The target is trehalose 6-phosphate phosphatase from Hyphomicrobiales, an enzyme that dephosphorylates its substrate to give trehalose. The site spans helices, strands and loops, mixing exposed nonpolar side chains with charged ones.

Target sequence: MRADRRMIPELPPHDACLFFDVDGTLVDIAPTPDAVAVAPGLLDDLASAERLCGGALALVSGRSVAQLDRLFAPRRFTASGVHGAEFRFADGPVWTKVEPLPSTLRDEILAVARDFPASIVEDKGFSVAVHYRAAPDTGPRLRDALDSVREARGDGGLVLLPGHFVFELKRPGVDKGAAIAELMGRAPFAGRCPVFVGDDVTDLPGFAAAEARGGRAYGVGRDLPGTRGTFADPAAVRSWLGAFASRGGRPA

The starting binder is a helical miniprotein of 65 residues: SLSPERKELIEEWIWYLEHQILEKFGKKVTKKNVKKVRKIPYENGGDIDKAHRLGKEFLEAVARQ

Predicted complex (target, then binder):
């Protein structure tokens, strides 16, 4: 893993739009989603970077928009949540690209989870995630059980996503790449050079979407395919963001 | 030989790629085809960028036939 000074973009803020994954990118991975901490200064640095880019900054996350609002309170940022299922401009209403998952699916997943008592089931409305960090060795069994739920529904209506000690069932046709594409079709993002930073295989579509639009993709912690470089960890991303954000505060 | 962390990333990437390609192309891409792709990073010192490019091209070409 390399911390590389060439990771600091030479991008004028007026030409850029910034897309950030959250967990493992802006904030450190925690034992549970609710245990995640927002480092001092991150809210102000995000707000400053947003202003410098003319509003063209968004969070692109597996968390719901409501979860992101709680995490970054009292600030609200333009966001795409639940892997591209939902969207909200900082000052606007939520819109969605898919229907919520039916309650019968949630009941099936809860029934499966009874065989995995250390697991935590998180219903996000448009997806259901099952976290198994407390019992890592159960991962392969949990995967197979959830994949059986997916297959039994038979209509091609579900995708099983892997993550860091989590499996998530969601609808097809939405992902972080589609999320970036959706936002890039709208002001203030349209016409700008996208930068996307992410840390996981679920960010691969986002990397591709940014690069396909003449932008730049960067990984965090691991050398993921389709990136131009890799930040060492979330602290390195926050350091870069702070440097980027300070451009607007410098005296003339 | 590859580190455990690199092997884990390769396996996560293969599983993700299989689900994305199979979802997109239905049953045209087989698990045998995906198994051919999984060998590329192991045969190339864990070069997952090369594996991603070549593997996607292979699977997409197979799916179009």
């Amino acid at each position: 893993m390399r911390a590389d000074r060439r990771m600091i973009p030479e991008l004028p803020p007026h030409d850029a739009c910034l897309f950030f994954d959250v967990d493992g990118t802006l904030v450190d991975i925690a034992p549970t989603p609710d245990a995640v901490a927002v480092a001092p200064g991150l809210l102000d640095d995000l707000a400053s970077a947003e202003r410098l880019c003319g509003g063209a900054l968004a969070l692109v996350s597996g968390r719901s928009v409501a979860q992101l609002d709680r995490l970054f309170a009292p600030r609200r940022f333009t966001a795409s949540g639940v892997h591209g299922a939902e969207f909200r401009f900082a000052d606007g209403p939520v819109w969605t690209k898919v229907e919520p998952l039916p309650s019968t699916l949630r009941d099936e997943i809860l029934a499966v989870a009874r065989d995995f008592p250390a697991s935590i089931v998180e219903d996000k409305g448009f997806s259901v995630a099952v976290h198994y960090r407390a019992a890592p060795d159960t991962g392969p069994r949990l995967r197979d059980a959830l994949d059986s739920v997916r297959e039994a529904r038979g209509d091609g209506g579900l995708v099983l996503l892997p993550g860091h000690f989590v499996f998530e069932l969601k609808r097809p046709g939405v992902d972080k790449g589609a999320a970036i594409a959706e936002l890039m079709g709208r002001a203030p993002f349209a016409g700008r050079c996208p930068v996307f930073v992410g840390d996981d295989v679920t960010d691969l579509p986002g990397f591709a979407a940014a690069e396909a639009r003449g932008g730049r993709a960067y990984g965090v912690g691991r050398d993921l395919p389709g990136t131009r470089g890799t930040f060492a960890d979330p602290a390195a991303v926050r350091s870069w963001l702070g440097a980027f954000a300070s451009r607007g505060g410098r005296p003339a | 030989s590859l580190s455990p962390e690199r092997k884990e990333l390769i396996e996560e990437w293969i599983w993700y790629l299989e689900h994305q390609i199979l979802e997109k192309f239905g049953k045209k891409v087989t698990k045998k085809n995906v198994k051919k792709v999984r060998k590329i990073p192991y045969e190339n010192g864990g070069d997952i960028d090369k594996a991603h490019r070549l593997g996607k091209e292979f699977l997409e070409a197979v799916a179009r036939q």

Its first helix runs past target P162, V201 and R222, while its third meets the loop around P225. Every outcome here reflects a computed score on a predicted structure; nothing is measured.

## Round 1: L9F/Y16A

L9F/Y16A scores below the start. Binder L9 lies against target R222, and Y16 against V201 and P205. The variant cannot be placed reliably, so the lost tyrosine ring is only a plausible cause.

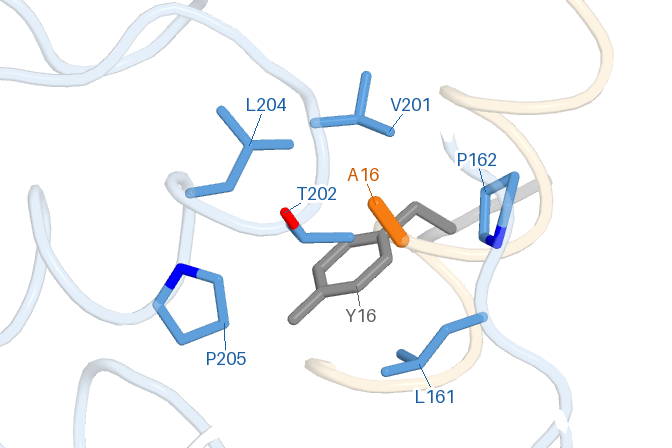
Y16A near target V201 and P205, with the old side chain gray, the new orange and target residues blue. These views use one predicted model apiece and draw its polar contacts as dashes; only those that persist from model to model count as bonds in the text.

## Round 2: W13F/D49M

W13F/D49M is inferior to the start by the score. Binder W13 only grazes the target, while D49 hydrogen-bonds to the backbone of target G226. Methionine is a poor substitute for that acceptor, though no dependable model confirms this reading.

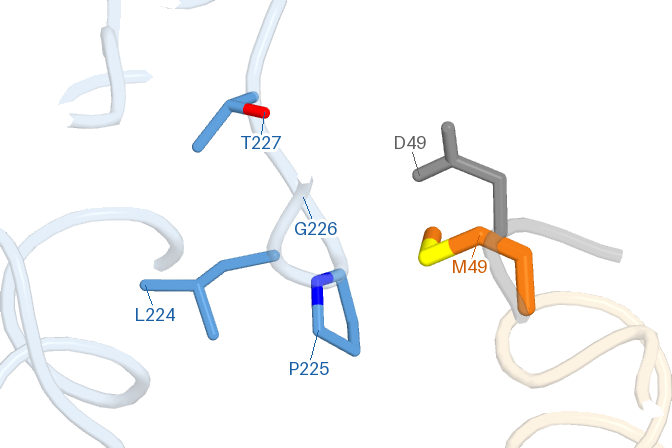
D49M beside target P225 and G226.

## Round 3: P41M/H52F

P41M/H52F scores far above the start and becomes the running best. Binder position 41, in helix 2, makes no lasting contact either way. In helix 3, F52 keeps histidine's contact with target P225 and adds L204, suggesting that a nonpolar ring suits this patch, although neither replacement is tested alone.

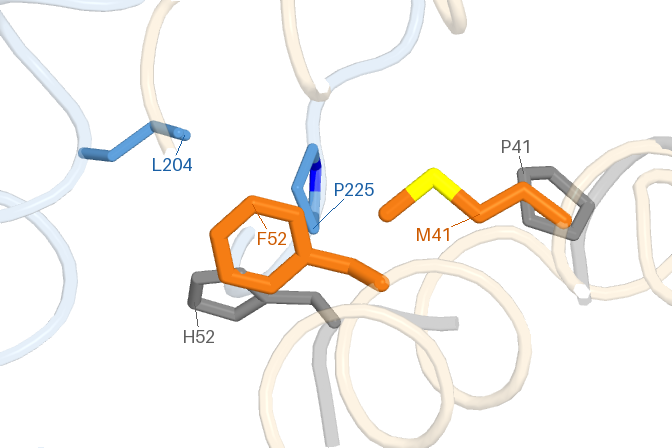
H52F and P41M, with target L204 and P225.

## Round 4: L9I/F52L

L9I/F52L is expected to reduce affinity sharply against the running best. The binder sits differently, with I9 hardly reaching target R222 and L52 off L204 and P225. Both stay hydrophobic, so shape and reach probably matter.

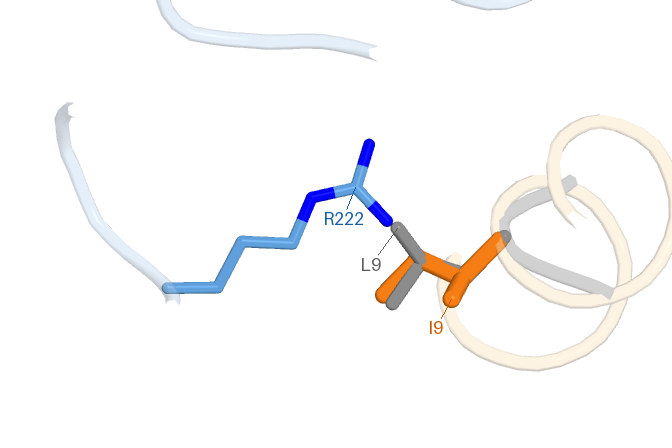
L9I near target R222, with the old binder laid onto the new pose.

## Round 5: R6K/E23D

R6K/E23D scores below the running best. Binder K6 loses arginine's salt bridge to target D223. The shorter D23 still touches target V159 but gives up P172 and a backbone hydrogen bond to G173. Conserving charge is apparently not enough.

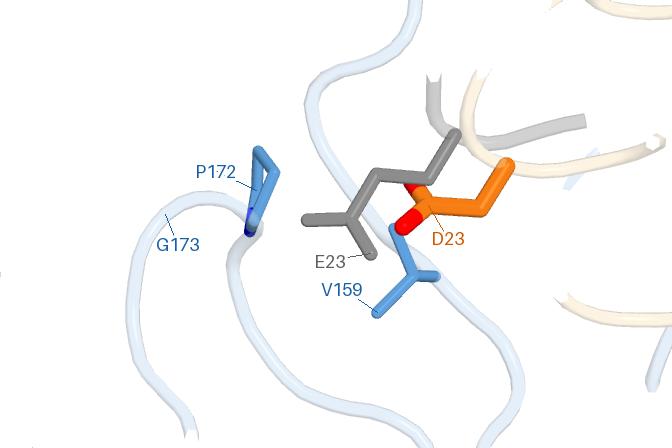
E23D beside target V159, P172 and G173.

## Round 6: L9E/I48W

With L9E/I48W, the score falls far below the running best, and the binding mode is uncertain. Binder I48 had nestled against target D223, L224 and P225, where tryptophan may be too bulky; glutamate also strips nonpolar surface from position 9.

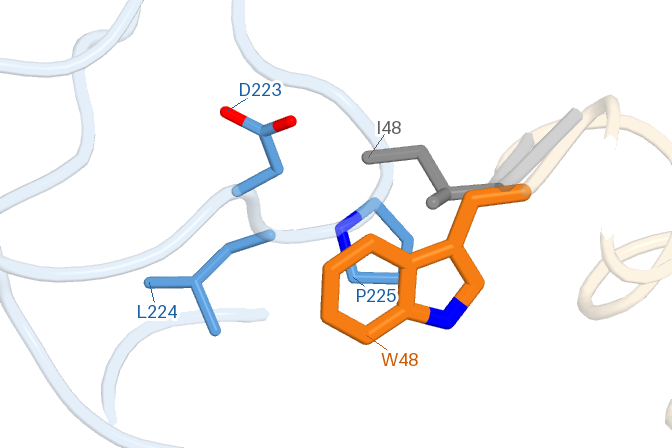
I48W at target D223, L224 and P225.

## Round 7: Y16F/L22Y

Y16F/L22Y scores about level with the running best and is not kept. Binder F16 covers target V201, L204 and P205 as tyrosine does, suggesting the hydroxyl is dispensable. Y22, like the leucine it replaces, rests on target R150.

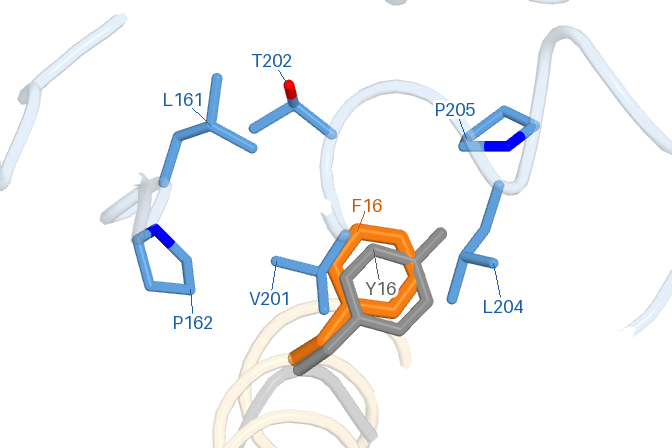
Y16F against target V201, L204 and P205.

## Round 8: L9Y/E23W

L9Y/E23W is far inferior to the running best by the score and yields no trustworthy complex. Tryptophan lacks the carboxylate that binder E23 offers the backbone of target G173, but tyrosine's effect beside R222 cannot be separated out.

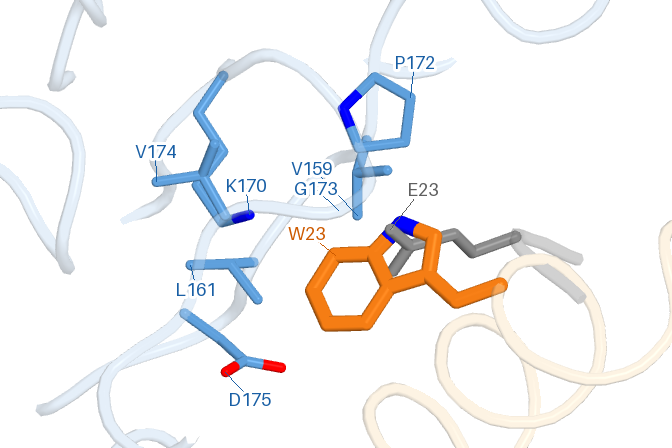
E23W near target V159, P172 and G173.

## Round 9: E12W/I48V

E12W/I48V scores far below the running best. Binder position 12 loses the charge that pairs with target R222, and position 48 offers less surface to the P225 loop. With the placement unresolved, either could be responsible.

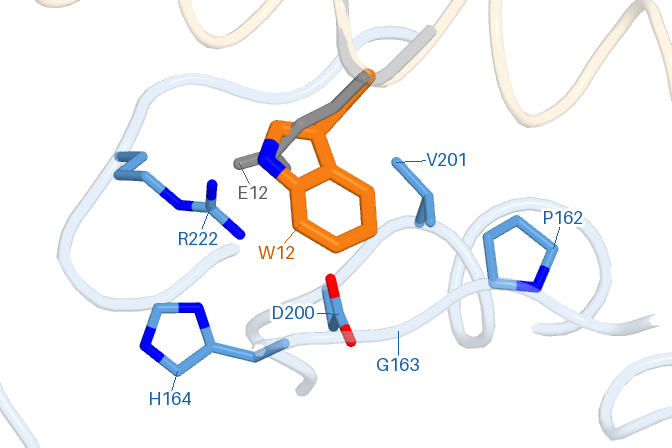
E12W near target D200 and R222, with the variant laid onto the earlier pose.

## Round 10: L9W/H19A

L9W/H19A is expected to enhance affinity greatly and becomes the running best. Binder W9 spans target R222 and D223, while A19 gives up histidine's backbone hydrogen bond to L160 and most contact with L160 and P162. Along the same helix, E12 gains a hydrogen bond to target H164, W15 reaches target P140, and E18 pairs with target R143. The small alanine may let the helix settle, but the credit cannot be divided.

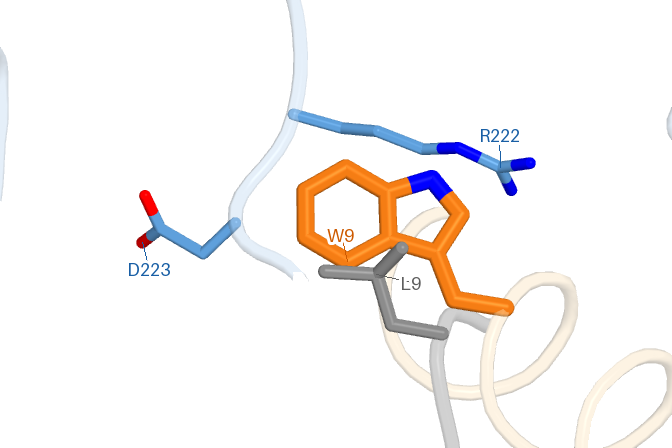
L9W beside target R222 and D223.

## Round 11: E12S/F52K

E12S/F52K scores far below the new running best, with no reliable docking. Serine cannot reproduce binder E12's salt bridge to target R222 and may fall short of H164. Lysine would bring charge to the nonpolar L204 and P225 patch.

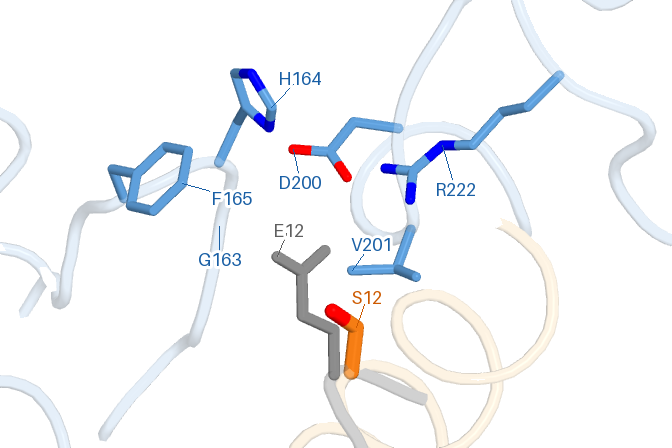
E12S near target H164 and R222.

## Round 12: Y16I/E23N

By the score, Y16I/E23N is inferior to the running best. Binder I16 keeps target V201 and adds T202 but loses L161, L204 and P205. N23 hydrogen-bonds to the target backbone at G173 and V174, so the missing ring seems the likelier cost.

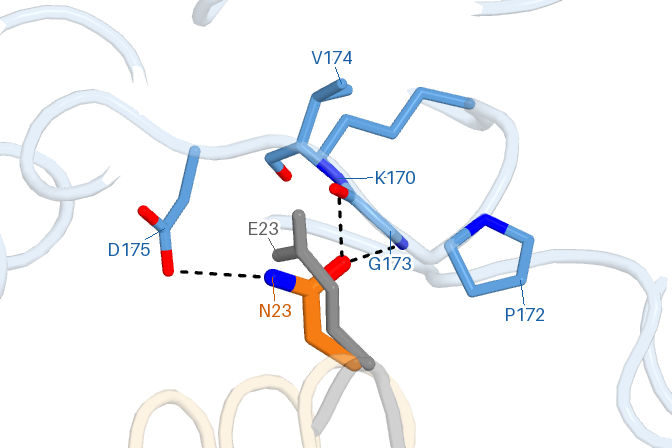
E23N near target G173 and V174, with the old binder laid onto the new pose.

## Round 13: E23K/I48M

E23K/I48M is expected to reduce affinity greatly relative to the running best. Binder K23 leaves target V159, P172 and G173, M48 leaves the P225 loop, and the pose shifts. Fresh contacts near the binder's N-terminus apparently cannot offset two lost anchors.

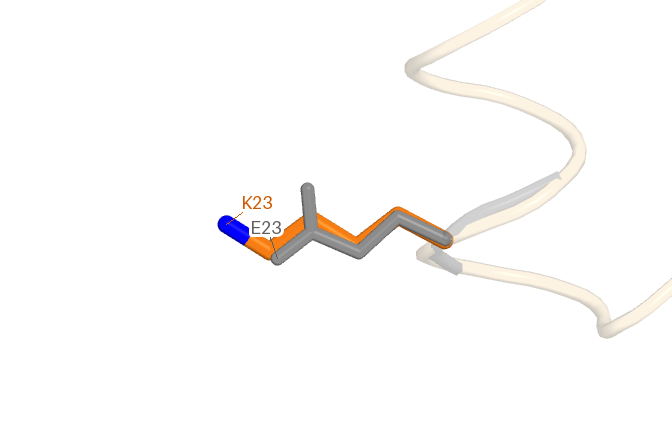
E23K, with the old binder laid onto the new pose and no target residue close enough to draw.

## Round 14: E18R/E23D

E18R/E23D scores below the running best. Reversing the charge at binder position 18 removes the salt bridge to target R143. D23 holds glutamate's contacts this time and adds a bridge to target K170, which points tentatively to R18, though the helix also loses its H164 hydrogen bond and P140 contact.

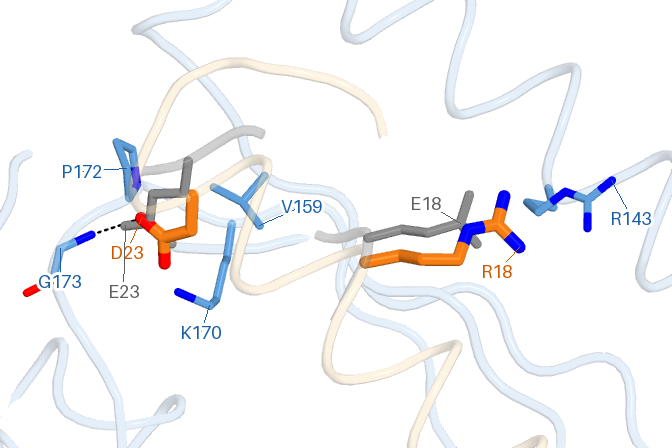
E23D and E18R, with target R143, K170 and G173.

## Round 15: W9E/Y16N

W9E/Y16N lands far below the running best in score. Binder E9 scarcely meets target R222 despite their opposite charges. N16 hydrogen-bonds to the backbone of target V201 but loses L161 and P205. Polar groups seem a poor exchange for packing here.

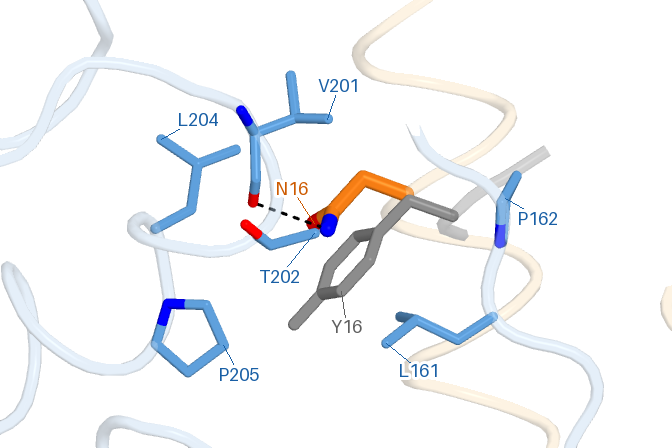
Y16N among target V201, L204 and P205.

## Round 16: W9Q/F52V

The score rates W9Q/F52V far inferior to the running best. Binder Q9 only brushes target R222 and D223, and V52 keeps target P225 but misses L204. Nearby I48 slips off target L224 and P225, consistent with a loosened third helix.

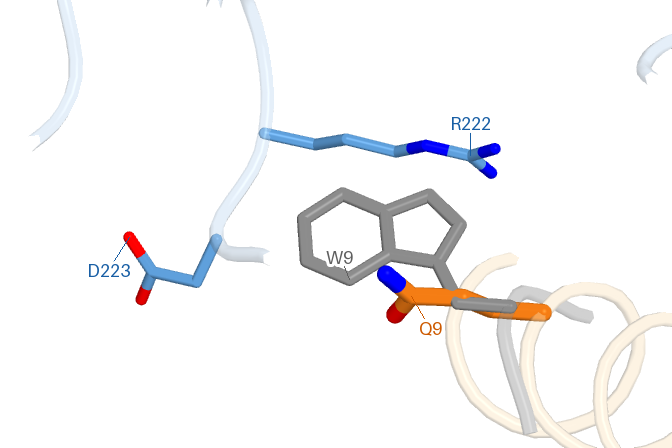
W9Q beside target R222 and D223.

## Round 17: W9L/W13L

W9L/W13L scores above the running best and takes its place. Binder L9 now meets target L224 instead of R222 and D223, while L13 keeps target P225 and adds V201. Together, two leucines may fit this nonpolar surface more snugly than two tryptophans.

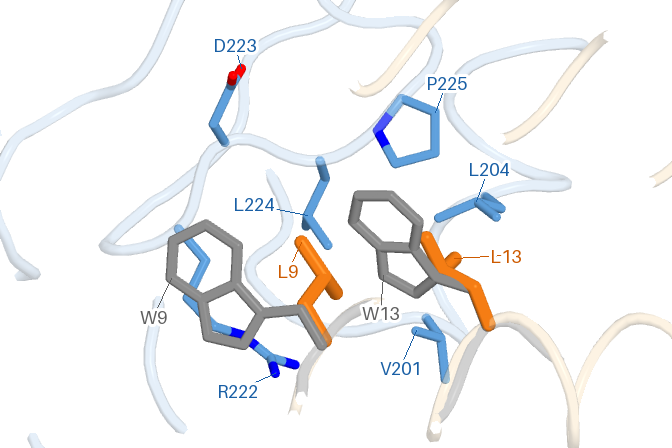
W13L and W9L, with target V201, L224 and P225.

## Round 18: Y16L/A19W

Y16L/A19W is expected to reduce affinity compared with the running best. Binder L16 loses target P205. W19 gains packing against target L160 and P162, yet the helix's H164 hydrogen bond and P140 contact disappear, as though bulk at position 19 props it away.

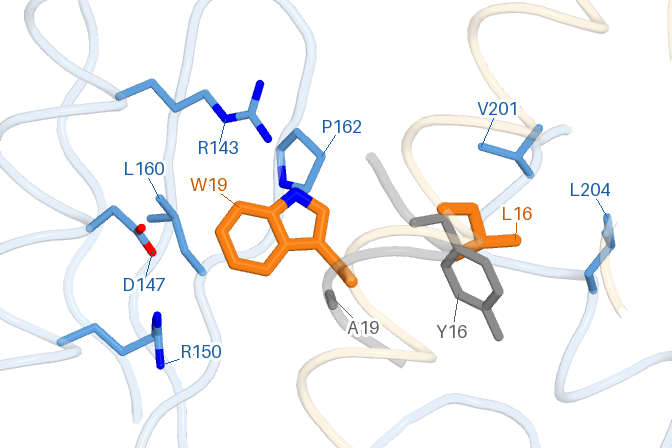
A19W and Y16L, with target L160, P162, V201 and L204.

## What the predictions favor

The best design overall comes from round 17. It carries W13L/H19A/P41M/H52F, with position 9 back at leucine, and scores far above the start with a confidently predicted interface.

Final sequence: SLSPERKELIEELIWYLEAQILEKFGKKVTKKNVKKVRKIMYENGGDIDKAFRLGKEFLEAVARQ

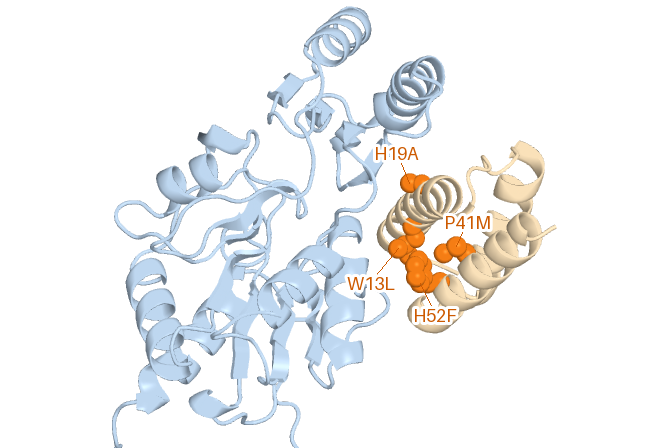
The final complex, with the target pale blue, the binder pale orange and side chains that differ from the start as orange spheres.

The predictions favor a hydrophobic center over target V201, L204, P205, L224 and P225. The binder covers it with aromatic rings at 16 (tyrosine or phenylalanine) and 52 (phenylalanine), leucines at 9 and 13, and isoleucine at 48. Binder W15 covers a second patch at target P140, R143, P162 and F167, and a small residue at nearby position 19 appears preferable.

Around these patches, the favored binder keeps its acidic side chains: E12 for target H164 and R222, E18 for R143, and E23 and D49 for the backbone at G173 and G226. Binder R6 pairs with target D223, and binder K28, never varied, with D147 and E151.

The variants to avoid lose the ring at binder position 16 or 52, put glutamate or glutamine at 9, add bulk at 19, or replace E12, E18, E23 or I48. Because replacements always come in pairs, each of these single-position preferences remains an inference.